# Modelled contacts between a two-helix face and the CinA C-terminal domain

The target is the CinA C-terminal domain-containing protein from Williamsoniiplasma.

Target sequence: MQNLVFFNRLFMEKIVQKIIEILKDQKLKLASVESFTGGMFANELTNVPGASEIFYGGMISYSNEFKIQQLKVKKGLIKKYGVVSQEMAEEMVVKLIKKTKAHVGISFTGNAGPTSNNQEQVGVGYICVWYLGSLTCLKVVEPEMSRIEFKTNAILIGFEEILNKIEKNS

Starting binder, the first baseline: MKVVKVNLIMFSLGKIQEKALDAYVKKLIEENPGMTAEEIEEEGMKFFLKAFDIMFDGYMKWLKEYRKKNQ

The structures, and every gain, loss or tie in ranking, are computed estimates, not measurements.

## Helix 1 beside Leu138 and Ile157

The first variant makes three swaps in the binder: lysine 2 to serine, glutamine 17 to asparagine and leucine 49 to asparagine. It ranks lower than the starting design, which remains the baseline. In that design, Lys2 lies against target Leu138, Gln17 rests on target Phe7, and Leu49, on helix 2, is only loosely near Phe6 and Leu10. The variant's predicted pose is too uncertain to read new contacts from. One possible reason is that serine and asparagine offer less nonpolar surface to these target side chains, but the three swaps are not separated.

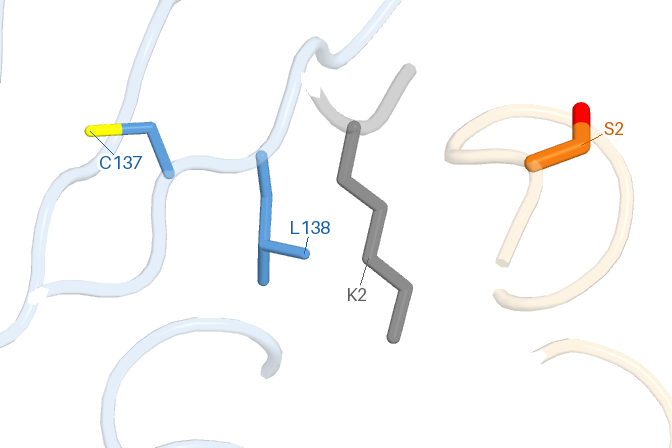
Lysine 2 to serine, with the variant laid onto the baseline's pose; the old side chain is gray, the new one orange, and target residues Cys137 and Leu138 are blue. Dashes in these pictures mark polar contacts in a single prediction; the text goes by what most predictions agree on, which may be fewer bonds.

The next variant combines valine 6 to glutamine, phenylalanine 11 to lysine and leucine 63 to arginine. It ranks higher and becomes the baseline. On helix 1, Val6 sits loosely near target Ile157; Gln6 instead forms a hydrogen bond through its own backbone to Glu142 and touches Met145. Position 11 goes from a slight contact with Asn8 to no steady one. On helix 2, Leu63 leans on Glu160, whereas Arg63 lies against Leu163, hydrogen-bonds to Asn164 and forms a salt bridge with Glu167. The binder's Arg67 also gains a salt bridge with Glu167, while Phe56 loses its contact with Lys18. Arginine's positive charge plausibly suits this acidic patch, though the gain belongs to the set.

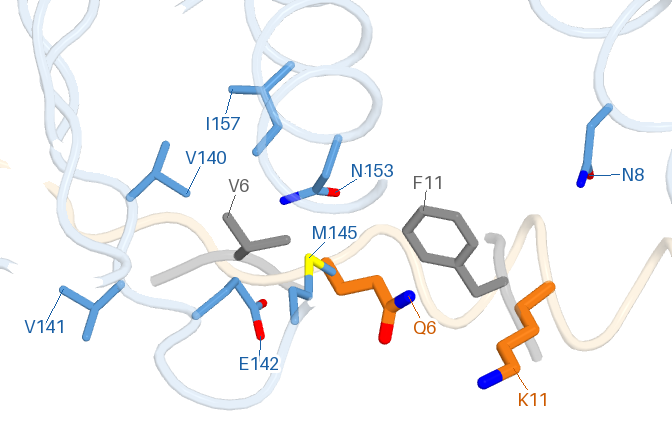
Valine 6 to glutamine and phenylalanine 11 to lysine, with target residues Asn8, Val140, Val141, Glu142, Met145, Asn153 and Ile157.

Methionine 10 to valine and leucine 21 to histidine come next, both on helix 1. The pair is favored by the calculation and is carried forward. Met10 covers target Phe11 and Leu156; the smaller Val10 keeps only Phe11. Leu21 is just within reach of Asn3, while His21 both touches it and hydrogen-bonds to it. The binder's Val3 also picks up Val141. A polar ring beside a polar asparagine is a reasonable partial explanation, but the swaps are not tested apart.

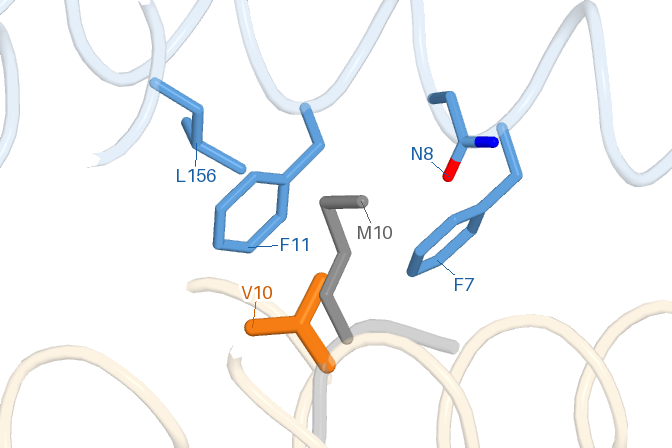
Methionine 10 to valine, with target residues Phe7, Asn8, Phe11 and Leu156.

## The edge formed by Glu160, Asn164 and Glu167

This variant swaps lysine 5 to glutamine, histidine 21 back to leucine, and arginine 63 to phenylalanine. It ranks far lower, so the baseline is unchanged. Gln5 gains a hydrogen bond from its side chain to the backbone of target Val141, where Lys5 had only loose contacts. Leu21 gives up the hydrogen bond to Asn3. Phe63 rests on Glu160 and Asn164 but loses Arg63's polar contacts, including the salt bridge with Glu167. Losing a positive charge beside acidic residues probably contributes, although three swaps share the result.

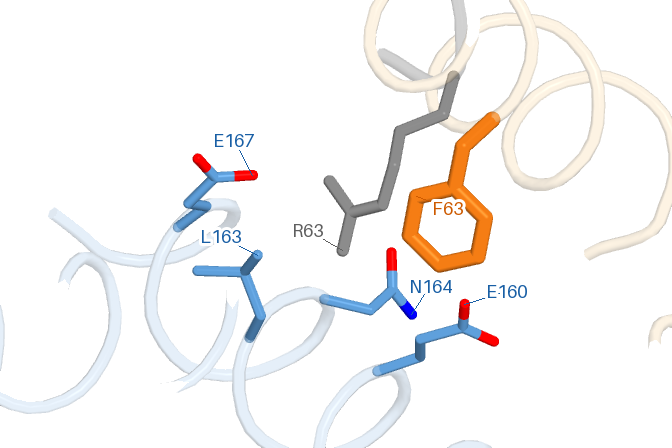
Arginine 63 to phenylalanine, with target residues Glu160, Leu163, Asn164 and Glu167.

Valine 3 to alanine, leucine 13 to tyrosine and glycine 14 to leucine are made together on helix 1. The calculation disfavors them, and the baseline stays. Val3 touches Lys139 and Val141; Ala3 has no steady target contact. Backbone hydrogen bonds from binder residues 2 and 4 to Lys139 also disappear. Meanwhile, Tyr13 settles against Phe7, and Leu14 reaches Asn3, Leu4 and Phe7, where glycine had only slight contact. Alanine's small side chain may simply offer too little surface at position 3; the added contacts elsewhere do not bring a better rank.

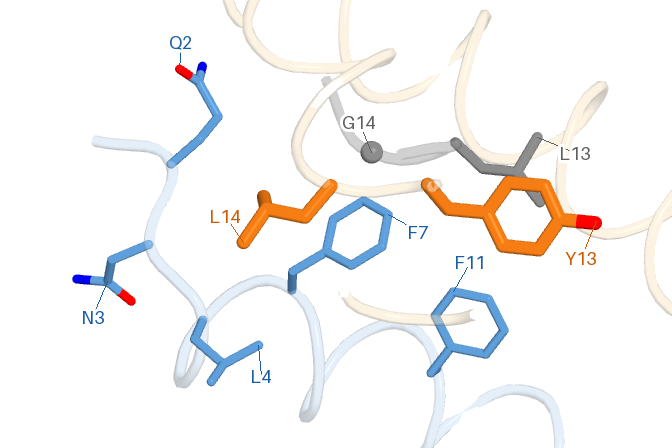
Glycine 14 to leucine and leucine 13 to tyrosine, with target residues Gln2, Asn3, Leu4, Phe7 and Phe11.

The following variant swaps lysine 2 to arginine and lysine 5 to leucine. It ranks higher and replaces the baseline. Lys2 touches Leu138 and shares a backbone hydrogen bond with Lys139; Arg2 lies against Asn164 instead. Leu5 has no steady target contact, where Lys5 had weak ones. Around them, Val3 now meets Leu138 and Ile157, and Gln6 hydrogen-bonds to Asn164, while Met1 loses Gln86, Cys137 and Lys139. Contacts are both won and lost, and they do not show which swap matters.

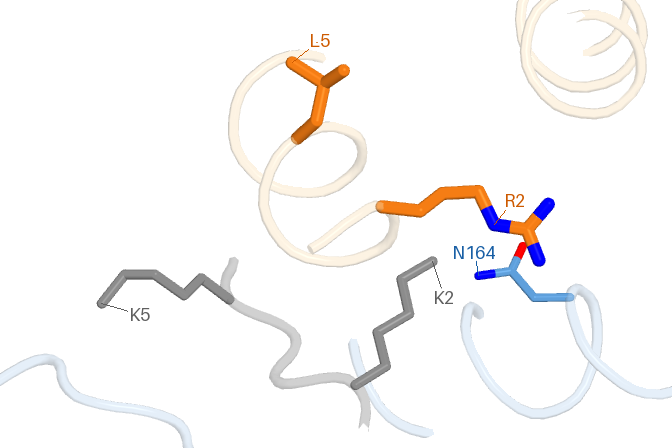
Lysine 2 to arginine and lysine 5 to leucine, with the old binder laid onto the new pose and target residue Asn164 shown.

## The Phe7, Leu10 and Phe11 surface

Lysine 11 to serine is paired with phenylalanine 52 to tyrosine. This variant ranks far lower and is not kept. In the baseline, Lys11 on helix 1 forms a salt bridge with target Glu142, and Phe52 on helix 2 covers Phe7, Leu10, Phe11 and the side of Lys14. The pose is not predicted clearly enough to describe replacements. Serine cannot supply lysine's charge, and tyrosine brings a polar hydroxyl to a largely nonpolar site; either could plausibly hurt.

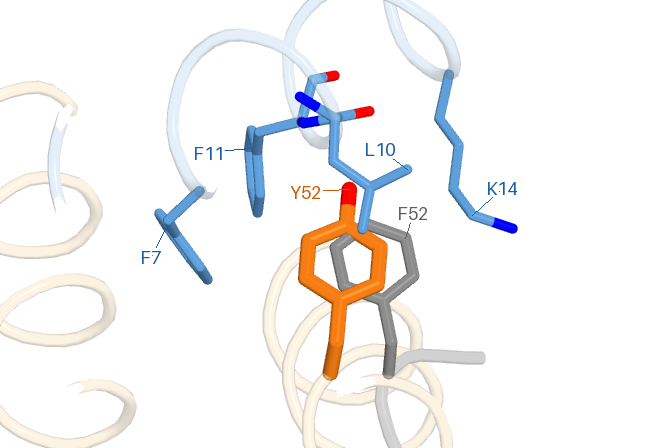
Phenylalanine 52 to tyrosine, with target residues Phe7, Leu10, Phe11 and Lys14.

Next come leucine 13 to isoleucine, lysine 15 to histidine and phenylalanine 48 to tryptophan. The variant ranks lower, and the baseline holds. Ile13 makes firmer contact with Phe7, and His15 with Leu4. Trp48 keeps Phe6, Phe7 and Leu10 but exchanges Asn3 for Gln2. Elsewhere, Asn7 loses a hydrogen bond to Asn153, His21 loses one to Asn3, and Gln17 leaves Phe7. Those polar losses may outweigh the added nonpolar contact, but no single swap can be blamed.

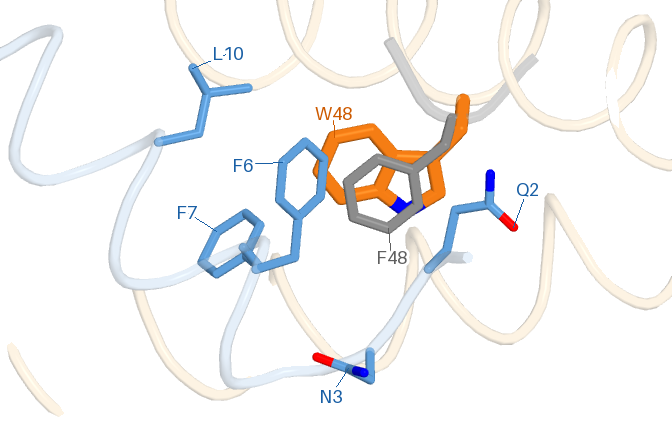
Phenylalanine 48 to tryptophan, with target residues Gln2, Asn3, Phe6, Phe7 and Leu10.

Valine 3 to isoleucine and leucine 49 to lysine form another pair. It ranks level with the baseline, which is retained. Ile3 keeps Leu138 and Ile157 and adds contact with Glu160 and Glu161, while Lys49 gives up Leu49's contact with Phe6. Isoleucine's extra bulk fits the wider contact at position 3, and the loss at 49 may offset it.

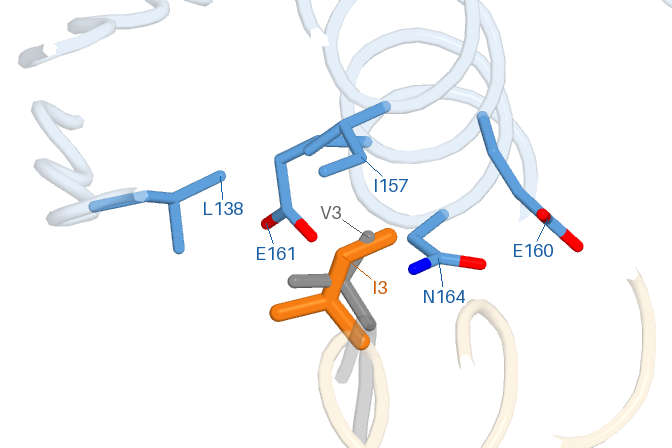
Valine 3 to isoleucine, with target residues Leu138, Ile157, Glu160, Glu161 and Asn164.

## Where helix 2 meets Glu160

Three helix 2 swaps follow: tyrosine 59 to histidine, methionine 60 to leucine and lysine 64 to histidine. Together they are strongly disfavored by the calculation, leaving the baseline in place. Tyr59 lies against Phe11 and Glu160 and hydrogen-bonds to Glu160. His59 keeps the hydrogen bond and Phe11 but loses the packing against Glu160. Leu60 loses Met60's contact with Lys18, and position 64 has no steady contact either way. On helix 1, Arg2 and Gln6 lose Asn164, and Lys11 loses its salt bridge with Glu142. Histidine's smaller ring may cover less of the target, but the wider losses cannot be assigned to one swap.

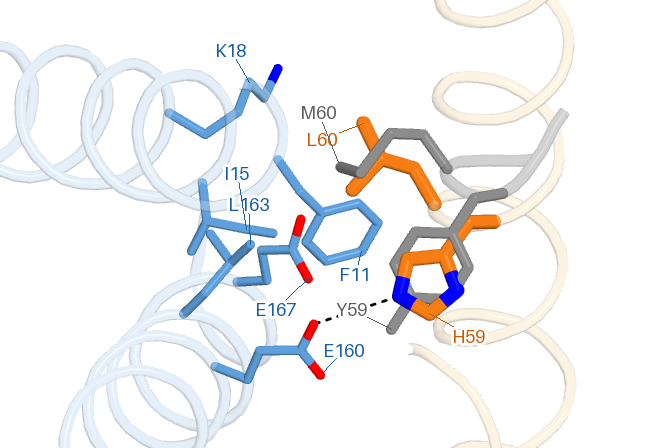
Tyrosine 59 to histidine and methionine 60 to leucine, with target residues Phe11, Ile15, Lys18, Glu160, Leu163 and Glu167.

Tyrosine 59 to glycine is then combined with arginine 63 to tyrosine. This variant ranks far lower and is dropped. The baseline's Tyr59 serves Phe11 and Glu160, while Arg63 has salt bridges with Glu160 and Glu167, a hydrogen bond to Asn164 and contact with Leu163. The new pose is unreliable, so replacement contacts remain unknown. Glycine has no side chain to fill the first role, and tyrosine lacks the positive charge for the second.

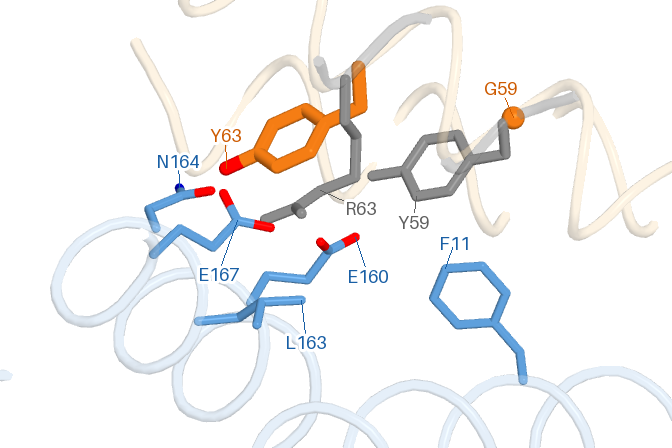
Arginine 63 to tyrosine and tyrosine 59 to glycine, with the variant laid onto the baseline's pose and target residues Phe11, Glu160, Leu163, Asn164 and Glu167.

On helix 1, glutamine 6 to asparagine accompanies glycine 14 to tyrosine. The result ranks far lower, and the baseline does not move. Gln6 hydrogen-bonds to Asn164; Asn6 touches Glu142 instead. Tyr14 gains a side-chain hydrogen bond to the backbone of Gln2 and covers Asn3, Leu4 and Phe7. Yet Arg2 leaves Asn164 for Leu138, and Val3 loses Leu138 and Ile157. Asparagine's shorter side chain may not reach Asn164, but the part played by Tyr14 is unresolved.

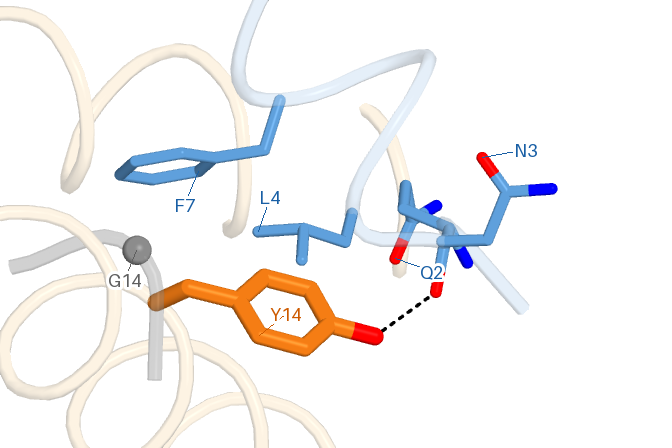
Glycine 14 to tyrosine, with target residues Gln2, Asn3, Leu4 and Phe7.

## Lys14 and the Asn3 loop

Glutamine 17 to asparagine, glutamate 18 to valine and aspartate 53 to glutamate make up the next variant. It ranks higher and becomes the baseline. Asn17 still rests on Phe7. Val18 keeps Glu18's contact with Asn3 and adds Leu4. On helix 2, Asp53 sits only loosely near Lys14, while Glu53 forms a salt bridge with it. His21 and Phe48 lose Asn3, and Leu49 gains Leu10. Glutamate's longer acidic side chain plausibly reaches Lys14 better, though the three swaps share the credit.

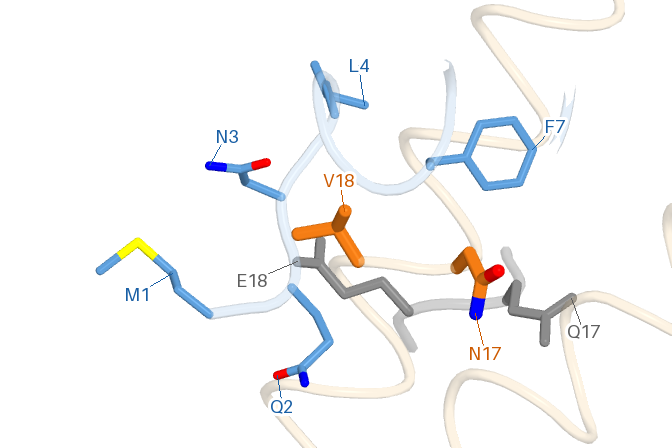
Glutamate 18 to valine and glutamine 17 to asparagine, with target residues Met1, Gln2, Asn3, Leu4 and Phe7.

Phenylalanine 48 to glutamate is tried with arginine 63 to phenylalanine. The variant ranks far lower, and the baseline is kept. Phe48 covers Gln2, Phe6, Phe7 and Leu10, while Arg63 holds the acidic edge. No dependable pose shows what replaces them. A charged side chain is a poor match for Phe6, Phe7 and Leu10, and phenylalanine cannot pair with Glu160 or Glu167, so both swaps may contribute.

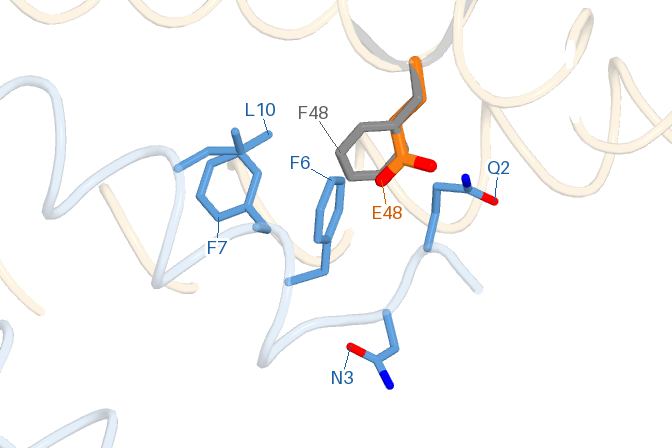
Phenylalanine 48 to glutamate, with the variant laid onto the baseline's pose and target residues Gln2, Asn3, Phe6, Phe7 and Leu10.

## Both helices across the target's face

Glutamine 6 to glutamate and arginine 63 to lysine change the acidic edge from both helices. The pair ranks lower and is set aside. Gln6 touches Glu160 and hydrogen-bonds to Asn164; Glu6 places a negative charge near Glu160. Lys63 keeps the hydrogen bond to Asn164 but loses both salt bridges and Leu163. Arg2 gains a salt bridge with Glu161, which does not rescue the ranking. Repulsion between Glu6 and Glu160 is a likely contributor.

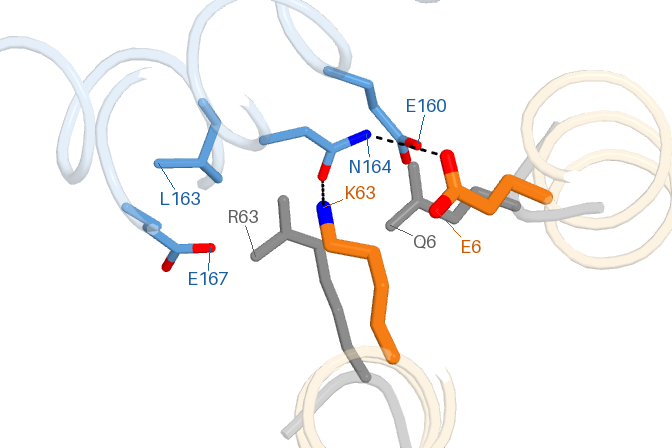
Arginine 63 to lysine and glutamine 6 to glutamate, with target residues Glu160, Leu163, Asn164 and Glu167.

Valine 10 to tryptophan, methionine 45 to histidine and phenylalanine 48 to tryptophan are swapped together. The calculation strongly disfavors the set, and the baseline remains. Trp10 keeps Phe11 and adds Leu156; His45 keeps Phe6 and hydrogen-bonds to Gln2; Trp48 touches the same residues as Phe48. Leu49 loses Leu10, Tyr59 loses its packing against Glu160, and Arg2 comes near the like-charged Lys168. These modest losses do not fully explain so large a drop.

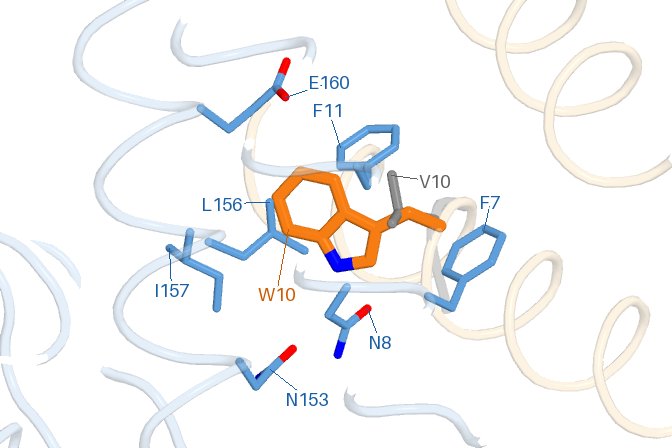
Valine 10 to tryptophan, with target residues Phe7, Asn8, Phe11, Asn153, Leu156, Ile157 and Glu160.

Asparagine 7 to serine, phenylalanine 52 to isoleucine and arginine 67 to lysine are also combined. This variant ranks lower, so the baseline is not replaced. Ser7 loses Asn7's hydrogen bond to Asn153 and most of its contact with Ile157. Ile52 retains Phe7 and Leu10 but loses Phe11 and Lys14. Lys67 loses Arg67's salt bridge with Glu167. Isoleucine lacks the broad aromatic ring of phenylalanine, a plausible part of the decline.

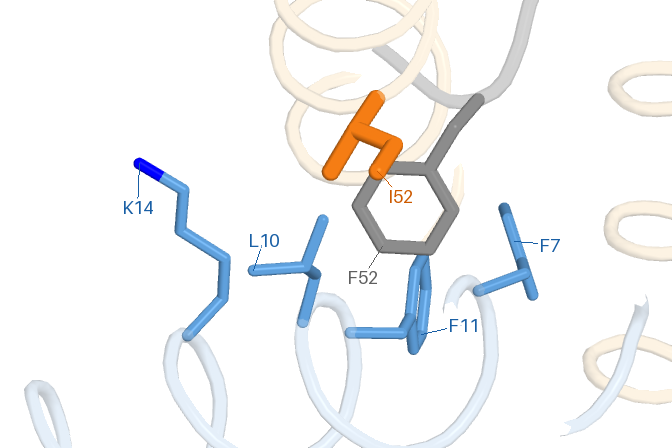
Phenylalanine 52 to isoleucine, with target residues Phe7, Leu10, Phe11 and Lys14.

The best design overall is therefore the baseline set by the swaps at 17, 18 and 53, and it ranks far higher than the starting design.

Best design: MRVVLQNLIVKSLGKINVKAHDAYVKKLIEENPGMTAEEIEEEGMKFFLKAFEIMFDGYMKWRKEYRKKNQ

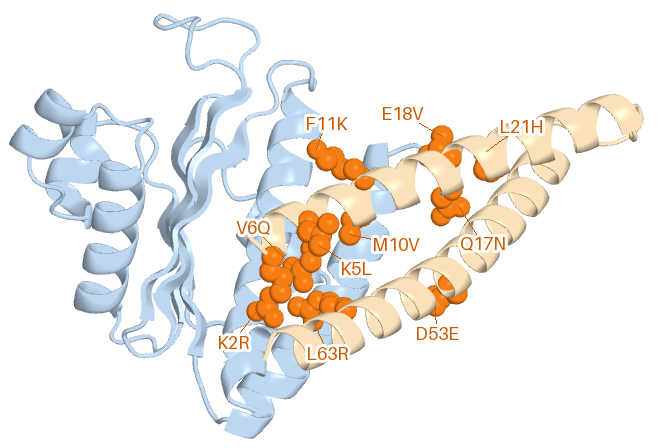
The whole final complex, with the target pale blue, the binder pale orange and side chains that differ from the start shown as orange spheres.

## What this target wants from a binder

The predictions favor an aromatic stripe on helix 2. Phe48 and Phe52 cover target Phe6, Phe7, Leu10 and Phe11, and Tyr59 combines contact with Phe11 and a hydrogen bond to Glu160. Every variant altering these three positions ranks lower, including those with tryptophan at 48 or tyrosine at 52, but always alongside other swaps. Phe56 also covers Phe11 and Ile15, though no variant tests it.

Beside the stripe, charge should complement the target. Arginine at 63 faces Glu160 and Glu167, and phenylalanine, tyrosine and lysine there all appear in lower-ranking variants. Arg67 also pairs with Glu167, Glu53 with Lys14, and Lys11 with Glu142.

On helix 1, position 6 favors a neutral glutamine: shorter asparagine and charged glutamate both occur in losing sets. Position 3 accepts valine or isoleucine, while alanine loses contact. Compact valine at 10 and glycine at 14 are the safer choices, since larger replacements there accompany lower rankings despite added contacts. Position 17 shows why companions matter: asparagine appears in both a losing and a winning set.

The main things to avoid are acidic groups near Glu160, charge against the phenylalanines, and bulk added only to gain contacts. Because most swaps were tested together, these are leanings for design, not isolated effects.